# Side Chains at the Interface of a Nuclease Minibinder

The target is a putative pre-16S rRNA nuclease from Planctomycetota.

Target sequence: MRFLALDIGGRRTGVAVGDTELGVAAPVAVIEIPLEAQARLLAEVDREIDEHGPDALVVGLPLNMDGSEGPAAAAIRAFGGALQSHTRLAVHFHDERLTSAAADERMARTGLTHRQKKARRDAIAAAEILGGFLKAREETNPSAPMRDAADSEGWGIP

Starting binder sequence: QYGDRPLTRDELTEAFKFIFYNYGFEFDPTFENVKRALRKGPFADMSDEQIEQVRNFLVKFDYRLLGREPSQ

Predicted structure:
């Protein structure tokens, strides 16, 4: 099952793709359109959907650190409803509370320049959101395909 | 550090993230490119067989999710 994930921020939306058989996600794009420009953002998300052919969508949900929802989460949920109506794809929400720290930590391990890190940060955050969603889904759905180096065809089994 | 064994799923995932976060989707996962990339990070101790495992994982991702075959 293939997913496209969105990390919707105030000015930019990070985009990532991933799949349940591989259990990984990778950053693919950053859309420089704010959530307030909803029709334009939907059009650009459509372009990414056409490019990547996902079966469903994952949207990061910006919870408060105590797990409660504030105005940002409500706006994201409303956009998710519009997104599902527009695309006819299922939309899953995933807690993003620690994904920015994970993205920063992984960026610190790269050889990227400061400019390259800034340009990719939002897409990497979307990839971390999707990676977390795929891992949580695998743990709660044992009938879903599981990927293991020893069990996976073409994963370098000698 | 990695020994003479197949990489674990967690190890493959970390190498995958390192490469795509560093080099992006334009990365061409030939054996030489993967080897060079992994030698710049915390994966320098991987054997050629383990580097090939990482390459095969990247190639499968490119083909399955991006609809493209890597150059050779």
């Amino acid at each position: 099952m293939r997913f496209l994930a969105l990390d919707i921020g105030g000015r930019r939306t990070g985009v990532a793709v991933g799949d349940t058989e591989l259990g990984v996600a990778a950053p693919v794009a950053v859309i420089e359109i704010p959530l307030e420009a909803q029709a334009r953002l939907l059009a650009e998300v459509d372009r990414e959907i056409d490019e990547h052919g996902p079966d469903a969508l994952v949207v990061g949900l910006p919870l408060n650190m105590d797990g409660s929802e504030g105005p940002a989460a409500a706006a994201i949920r409303a956009f998710g409803g519009a997104l599902q109506s527009h695309t006819r794809l299922a939309v899953h929400f995933h807690d993003e509370r620690l994904t920015s720290a994970a993205a920063d930590e992984r960026m610190a391990r790269t050889g990227l320049t400061h400019r390259q890190k800034k340009a990719r940060r939002d897409a990497i955050a979307a990839a971390e959101i999707l990676g977390g969603f795929l891992k949580a889904r695998e743990e709660t759905n044992p009938s879903a395909p599981m990927r293991d180096a020893a069990d996976s065809e073409g994963w370098g089994i000698p | 550090q990695y020994g003479d064994r197949p990489l674990t799923r967690d190890e493959l995932t970390e190498a995958f993230k390192f490469i795509f976060y560093n080099y992006g989707f334009e990365f061409d996962p030939t054996f030489e490119n993967v080897k060079r990339a992994l030698r710049k990070g915390p994966f320098a101790d991987m054997s050629d067989e383990q580097i090939e495992q990482v390459r095969n994982f990247l190639v499968k991702f490119d083909y399955r999710l991006l609809g493209r075959e890597p150059s050779q």

Every structure and outcome here is a model's prediction, untested in the laboratory.

## Round 1

Q: In the binder's first helix, Lys17 forms a salt bridge with target Glu128 and lies against the like-charged Arg106. Binder Tyr21 hydrogen-bonds to Glu128 and nestles among target Pro27, Arg106, Ile124 and Ala127. What happens with arginine in place of Lys17 and asparagine in place of Tyr21?

A: The variant scores below the starting design, which remains the parent sequence. The model cannot place it reliably. Asparagine is probably too small to fill the tyrosine's site, though either substitution could be responsible.

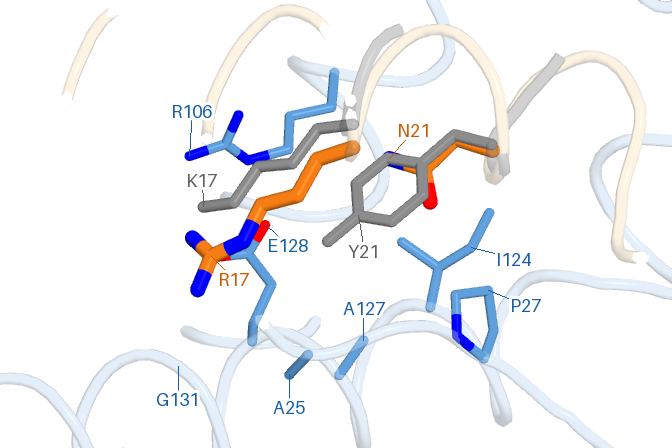
Arginine in place of Lys17 and asparagine in place of Tyr21, with old side chains gray, new ones orange and target residues, including Arg106, Ile124 and Glu128, blue. These views use one predicted model apiece and draw its polar contacts as dashes; the discussion ignores those that don't recur across predictions.

## Round 2

Q: Binder Phe20, in the first helix, rests on target Ala26, and binder Lys60, in the third, on target Leu22. What about leucine in place of Phe20 with arginine in place of Lys60?

A: The pair is predicted to improve binding and joins the parent sequence. Arg60 keeps the Leu22 contact and adds a salt bridge to target Glu21, while Leu20 only grazes Ala26. Binder Phe16 and Arg64 lose some packing. The new bridge may help, but neither substitution is tested alone.

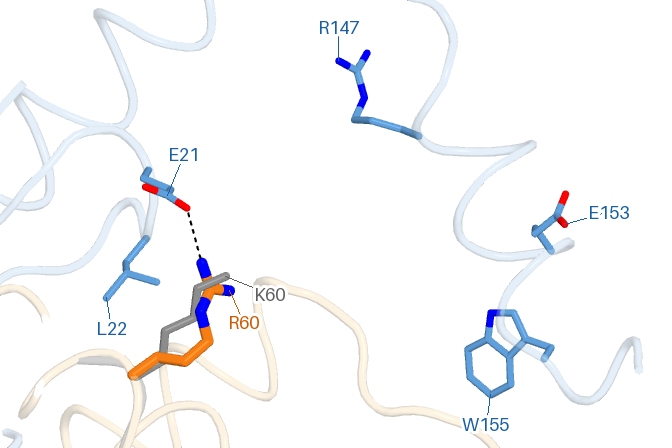
Arginine in place of Lys60, with target Glu21 and Leu22.

## Round 3

Q: Glu14, in the binder's first helix, forms a salt bridge with target Arg106. Does aspartate in place of Glu14 matter?

A: The score hardly moves, and Glu14 stays. The shorter acid still reaches Arg106, suggesting that either length serves.

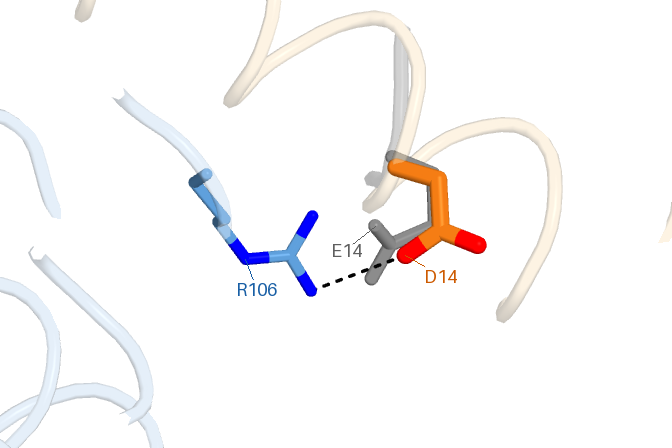
Aspartate in place of Glu14, with target Arg106.

## Round 4

Q: On the binder's third helix, Phe57 touches target Leu22 and Val24, and Phe61 touches target Leu22 and Ala26. What follows from isoleucine in place of Phe57 and tyrosine in place of Phe61?

A: This variant is far inferior by the score and is dropped. No dependable docking emerges. Losing one ring and adding a hydroxyl to the other may disrupt a closely fitted hydrophobic patch, but the effects cannot be separated.

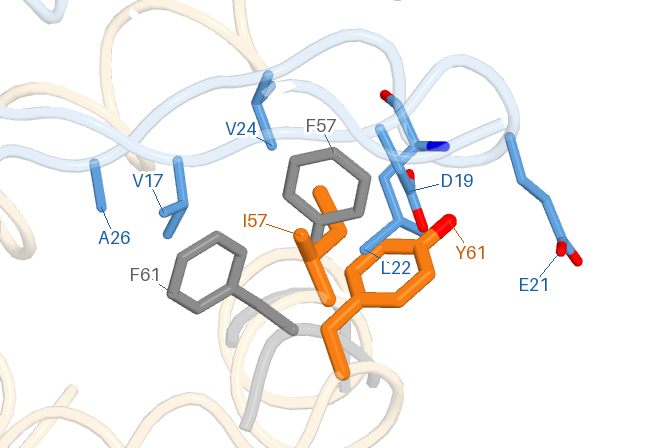
Isoleucine in place of Phe57 and tyrosine in place of Phe61, laid onto the parent's pose, with target Leu22, Val24 and Ala26.

## Round 5

Q: Binder Tyr21 hydrogen-bonds to target Glu128 from its site beside Pro27 and Ile124. Binder Arg64, in the third helix, forms salt bridges with target Asp19 and Glu21, touches Leu22 and makes a backbone hydrogen bond with Arg2. How do phenylalanine in place of Tyr21 and proline in place of Arg64 fare?

A: They underperform badly in silico, so the parent sequence stands. The binder's placement becomes uncertain. Phenylalanine lacks the hydrogen-bonding hydroxyl and proline tends to break helices, so either could contribute.

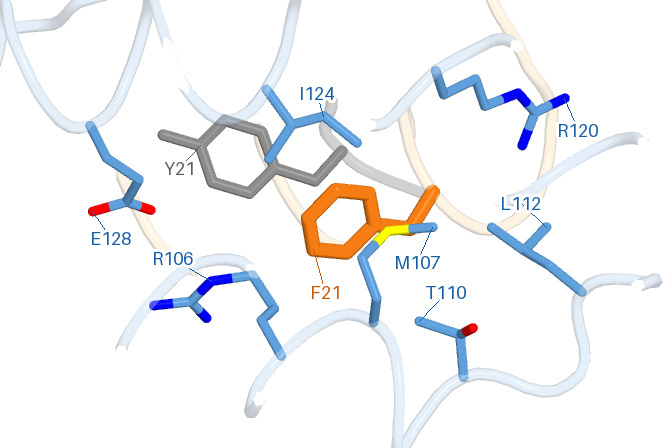
Phenylalanine in place of Tyr21, with target Arg106, Ile124 and Glu128.

## Round 6

Q: Phe16, in the binder's first helix, lies on target Val24 and Ala25, while binder Phe61 covers target Leu22 and Ala26. What comes of tyrosine in place of Phe16 and leucine in place of Phe61?

A: The combination is computed to be unfavorable and is set aside. It yields no trustworthy bound structure. This nonpolar target strand may be poorly served by an added hydroxyl, a smaller side chain or both.

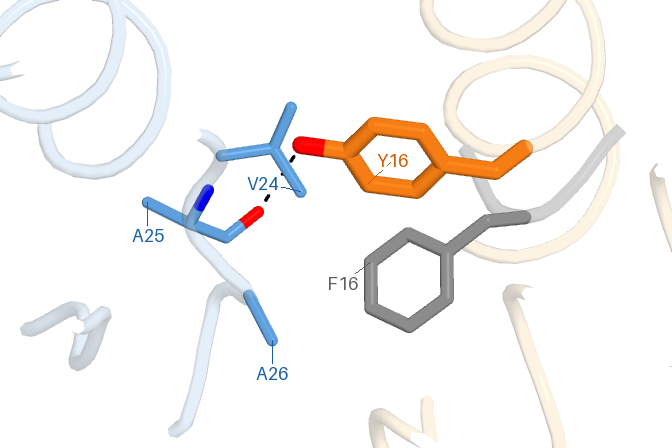
Tyrosine in place of Phe16, with target Val24, Ala25 and Ala26.

## Round 7

Q: Binder Leu20 scarcely reaches target Ala26. Leu65, in the binder's third helix, contacts target Arg2, Val17, Gly18 and Asp19. What is the effect of tyrosine in place of Leu20 and valine in place of Leu65?

A: The variant scores far above the parent sequence and replaces it. Tyr20 settles on Ala26, and Val65 keeps the leucine's partners except Arg2. Binder Phe16 regains target Ala26, and binder Phe61 adds target Gly18 and Ala25. Together, the substitutions seem to seat the binder more snugly on the target's strands.

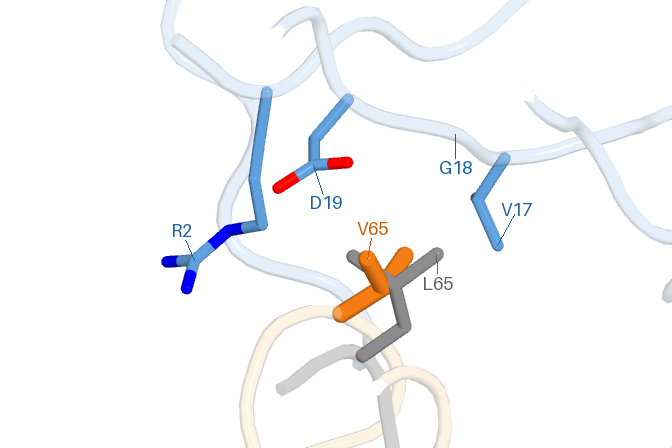
Valine in place of Leu65, with target Arg2, Val17, Gly18 and Asp19.

## Round 8

Q: Phe25, in a binder loop, leans on target Val28. What does valine in place of Phe25 do?

A: It outperforms the parent sequence in silico and is carried forward. Val25 still meets Val28, and binder Phe61 now reaches target Val17, although binder Arg64 loses its bridge to target Glu21. A compact side chain here may let the hydrophobic surfaces fit more closely.

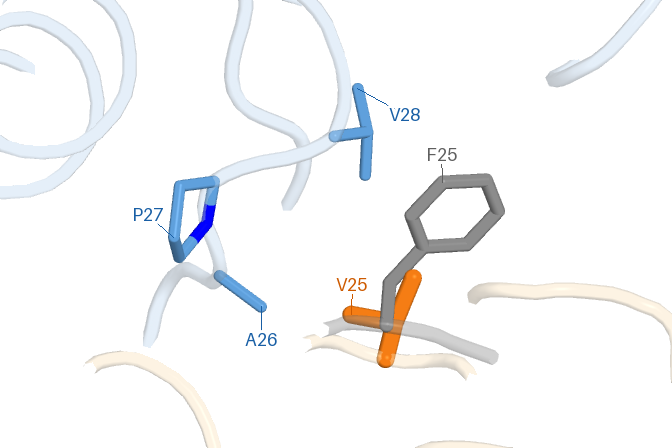
Valine in place of Phe25, with target Ala26, Pro27 and Val28.

## Round 9

Q: Leu66, in the binder's third helix, brushes target Val17, Val28 and His52. How does lysine in place of Leu66 compare?

A: It is predicted to impair binding greatly, and Leu66 stays. Lys66 finds no lasting partner, though binder Asn22 gains a hydrogen bond to the backbone of target Gly111. The contacts do not explain so large a drop. Perhaps a charge is costly beside this largely nonpolar surface.

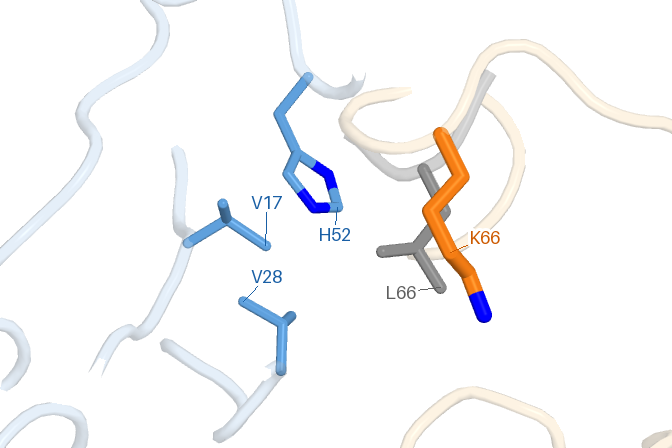
Lysine in place of Leu66, with target Val17, Val28 and His52.

## Round 10

Q: Thr8, in a binder loop, has no persistent contact with the target. What about lysine in place of Thr8?

A: The two score about alike, and Thr8 is retained. Lysine does not engage the target either, which probably explains the tie.

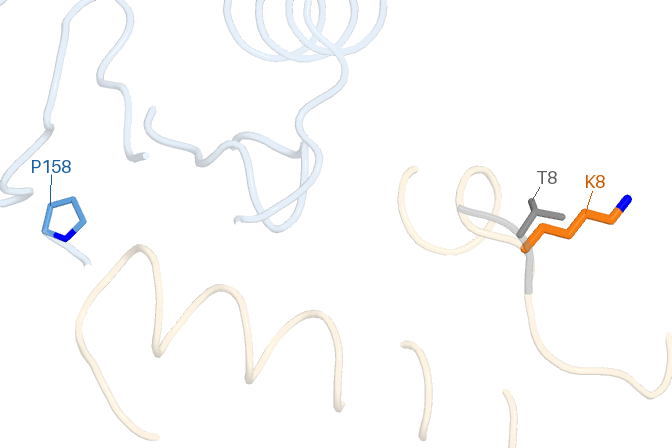
Lysine in place of Thr8, with target Pro158.

## Round 11

Q: Binder Phe61 now spans target Val17, Gly18, Leu22, Val24, Ala25 and Ala26. What happens with leucine in place of Phe61 on its own?

A: The variant scores far below the parent sequence and is discarded. Leu61 reaches only Leu22 and Val24, and the binder shifts. Some contacts form elsewhere, but binder Val25, Phe57 and Val65 part from target Val28, Leu22 and Asp19, respectively. Hydrophobicity alone appears insufficient without the broad ring.

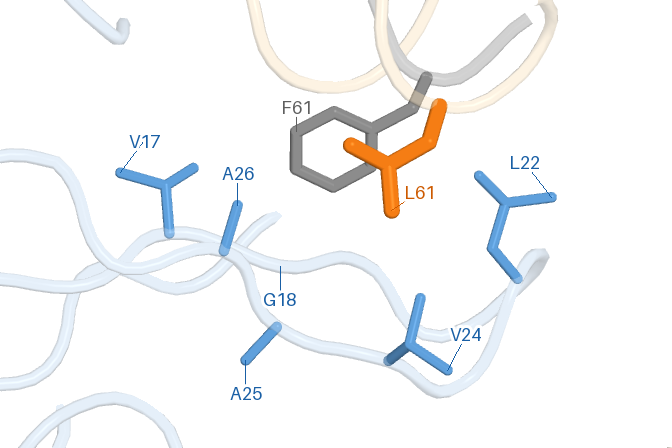
Leucine in place of Phe61, with target Val17, Leu22, Val24 and Ala26.

## Round 12

Q: Binder Phe57 sits against target Leu22 and Val24, while binder Arg64 engages target Arg2, Asp19, Glu21 and Leu22. What results from tryptophan in place of Phe57 and tyrosine in place of Arg64?

A: By the score the pair is inferior, so neither is kept. Trp57 holds Val24 but loses Leu22, and Tyr64 merely skims Arg2. These bulky rings may fit poorly around the target's Glu21–Leu22 loop, though their separate costs are unknown.

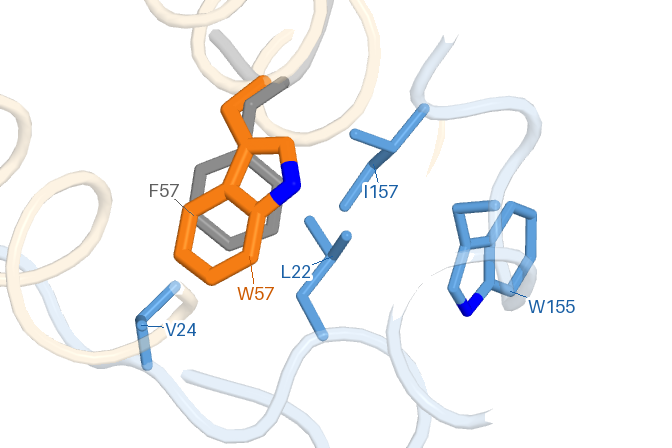
Tryptophan in place of Phe57, with target Leu22, Val24 and Trp155.

## Round 13

Q: Neither Leu12 in the binder's first helix nor Asp48 in its third touches the target consistently. How do valine in place of Leu12 and glutamate in place of Asp48 fare?

A: They are computed to be roughly neutral and are not adopted. Both positions remain out of steady contact, and the fold presumably tolerates such conservative substitutions.

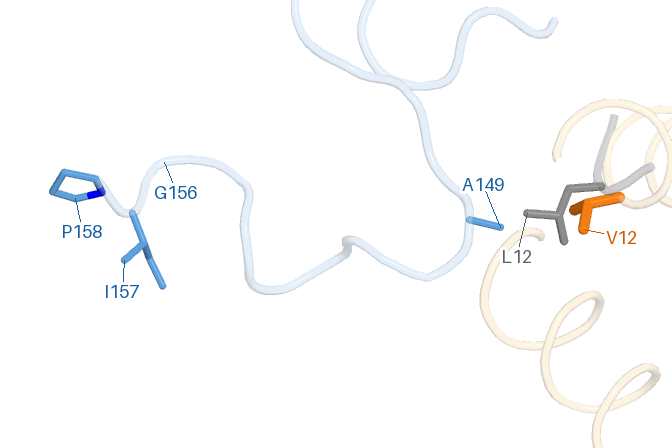
Valine in place of Leu12, with target Ala149, Ile157 and Pro158.

## Round 14

Q: At this stage, binder Arg60 contacts only target Leu22. What follows from reversing the charge, with glutamate in place of Arg60?

A: Predicted binding is essentially unchanged, and Arg60 stays. Glu60 also lies against Leu22, and binder Val65 gains a backbone hydrogen bond with target Arg2. The side chain's carbon stem may matter more than its charge, which cautions against crediting the salt bridge for round 2.

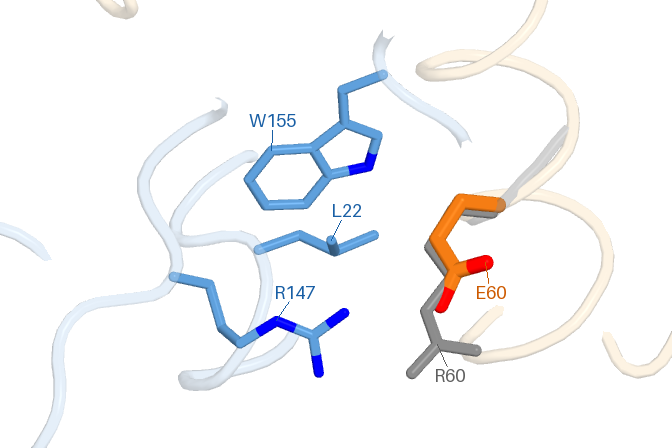
Glutamate in place of Arg60, with target Leu22, Arg147 and Trp155.

## Round 15

Q: Binder Phe61 covers the target patch around Val17, Leu22, Val24 and Ala26. How does asparagine in place of Phe61 compare?

A: It is computed to be strongly unfavorable, and Phe61 remains. The model finds no convincing bound arrangement. A small polar amide probably cannot cover this nonpolar surface, consistent with leucine's shortfall.

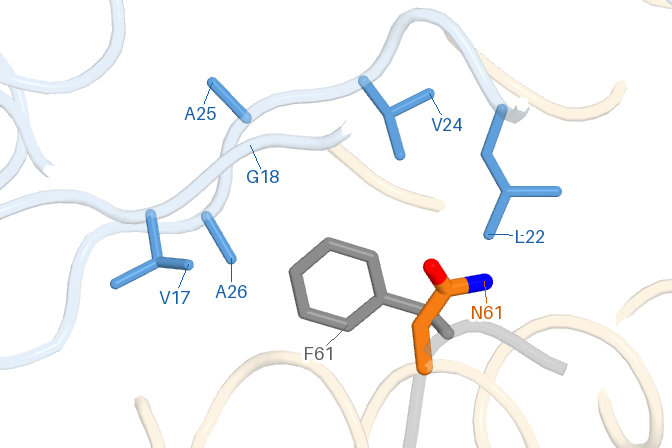
Asparagine in place of Phe61, with target Val17, Leu22, Val24 and Ala26.

## Round 16

Q: Binder Arg64 has a salt bridge with target Asp19, a backbone hydrogen bond with Arg2, and packing against Glu21 and Leu22. What does leucine in place of Arg64 do?

A: It scores about level with the parent sequence, which stands. Leu64 gives up the salt bridge but preserves the packing and backbone bond. Tyrosine lost those in round 12, so they may count for more than the charge.

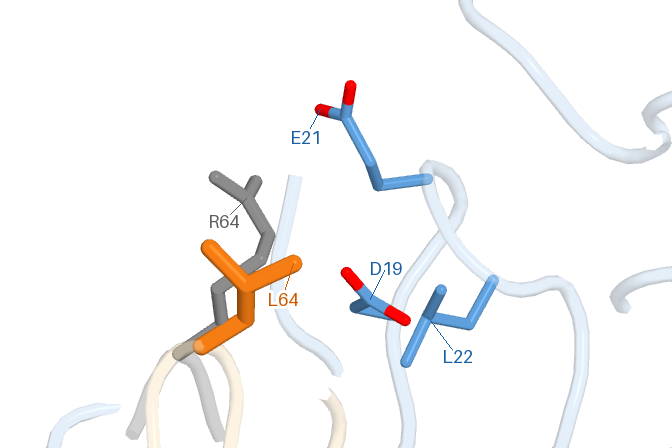
Leucine in place of Arg64, with target Asp19, Glu21 and Leu22.

## Round 17

Q: In the binder's loops, Pro6 has no regular target partner and Val25 touches target Val28. What comes of valine in place of Pro6 and tryptophan in place of Val25?

A: The variant underperforms in silico and is not kept. Trp25 contacts target Pro27, Val28, Ala29 and Ala123 and hydrogen-bonds to Val28's backbone. Val6 meets target Asp148 and Ala149, while binder Leu7 and Arg9 form backbone hydrogen bonds with target Ala149 and Arg147. These added contacts do not explain the decline, although round 8 suggests that bulk at binder position 25 carries a cost.

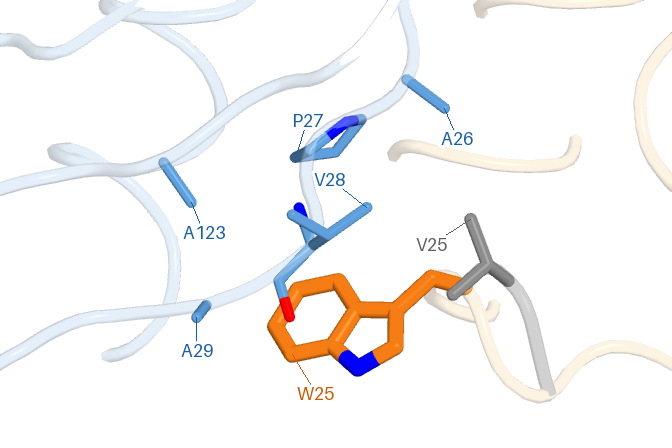
Tryptophan in place of Val25, with target Pro27, Val28, Ala29 and Ala123.

## What the target wants

The best design comes from round 8 and is far superior to the start by the score. It carries tyrosine in place of Phe20, valine in place of Phe25, arginine in place of Lys60 and valine in place of Leu65.

Final binder sequence: QYGDRPLTRDELTEAFKFIYYNYGVEFDPTFENVKRALRKGPFADMSDEQIEQVRNFLVRFDYRVLGREPSQ

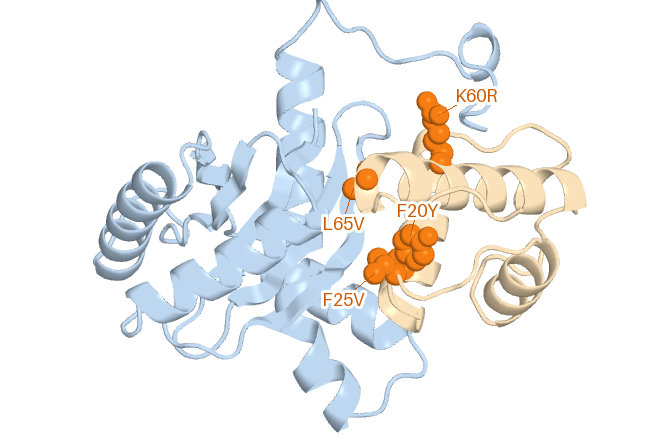
The final complex, with the target pale blue, the binder pale orange and side chains that differ from the start as orange spheres.

The predictions favor a closely fitted hydrophobic face over target Val17, Gly18, Leu22 and the strand from Val24 to Val28. Binder Phe61 is its clearest anchor, with Phe16 and Phe57 alongside, though those two change only in paired substitutions. Compact valine is preferred at binder position 25, and Tyr20 and Val65 are favored as a pair. Binder Tyr21, which fits against target Pro27 and Ile124 and bonds to Glu128, also seems worth keeping, again on paired evidence.

The binder's charged positions 14, 60 and 64 look more forgiving. Either acid serves at 14, either charge at 60, and leucine at 64, where packing and the backbone bond survive.

The predictions argue against leucine or asparagine at binder position 61, lysine at 66 and large rings at 25, and less directly against proline at 64. Throughout, they reward a good fit more reliably than additional contacts.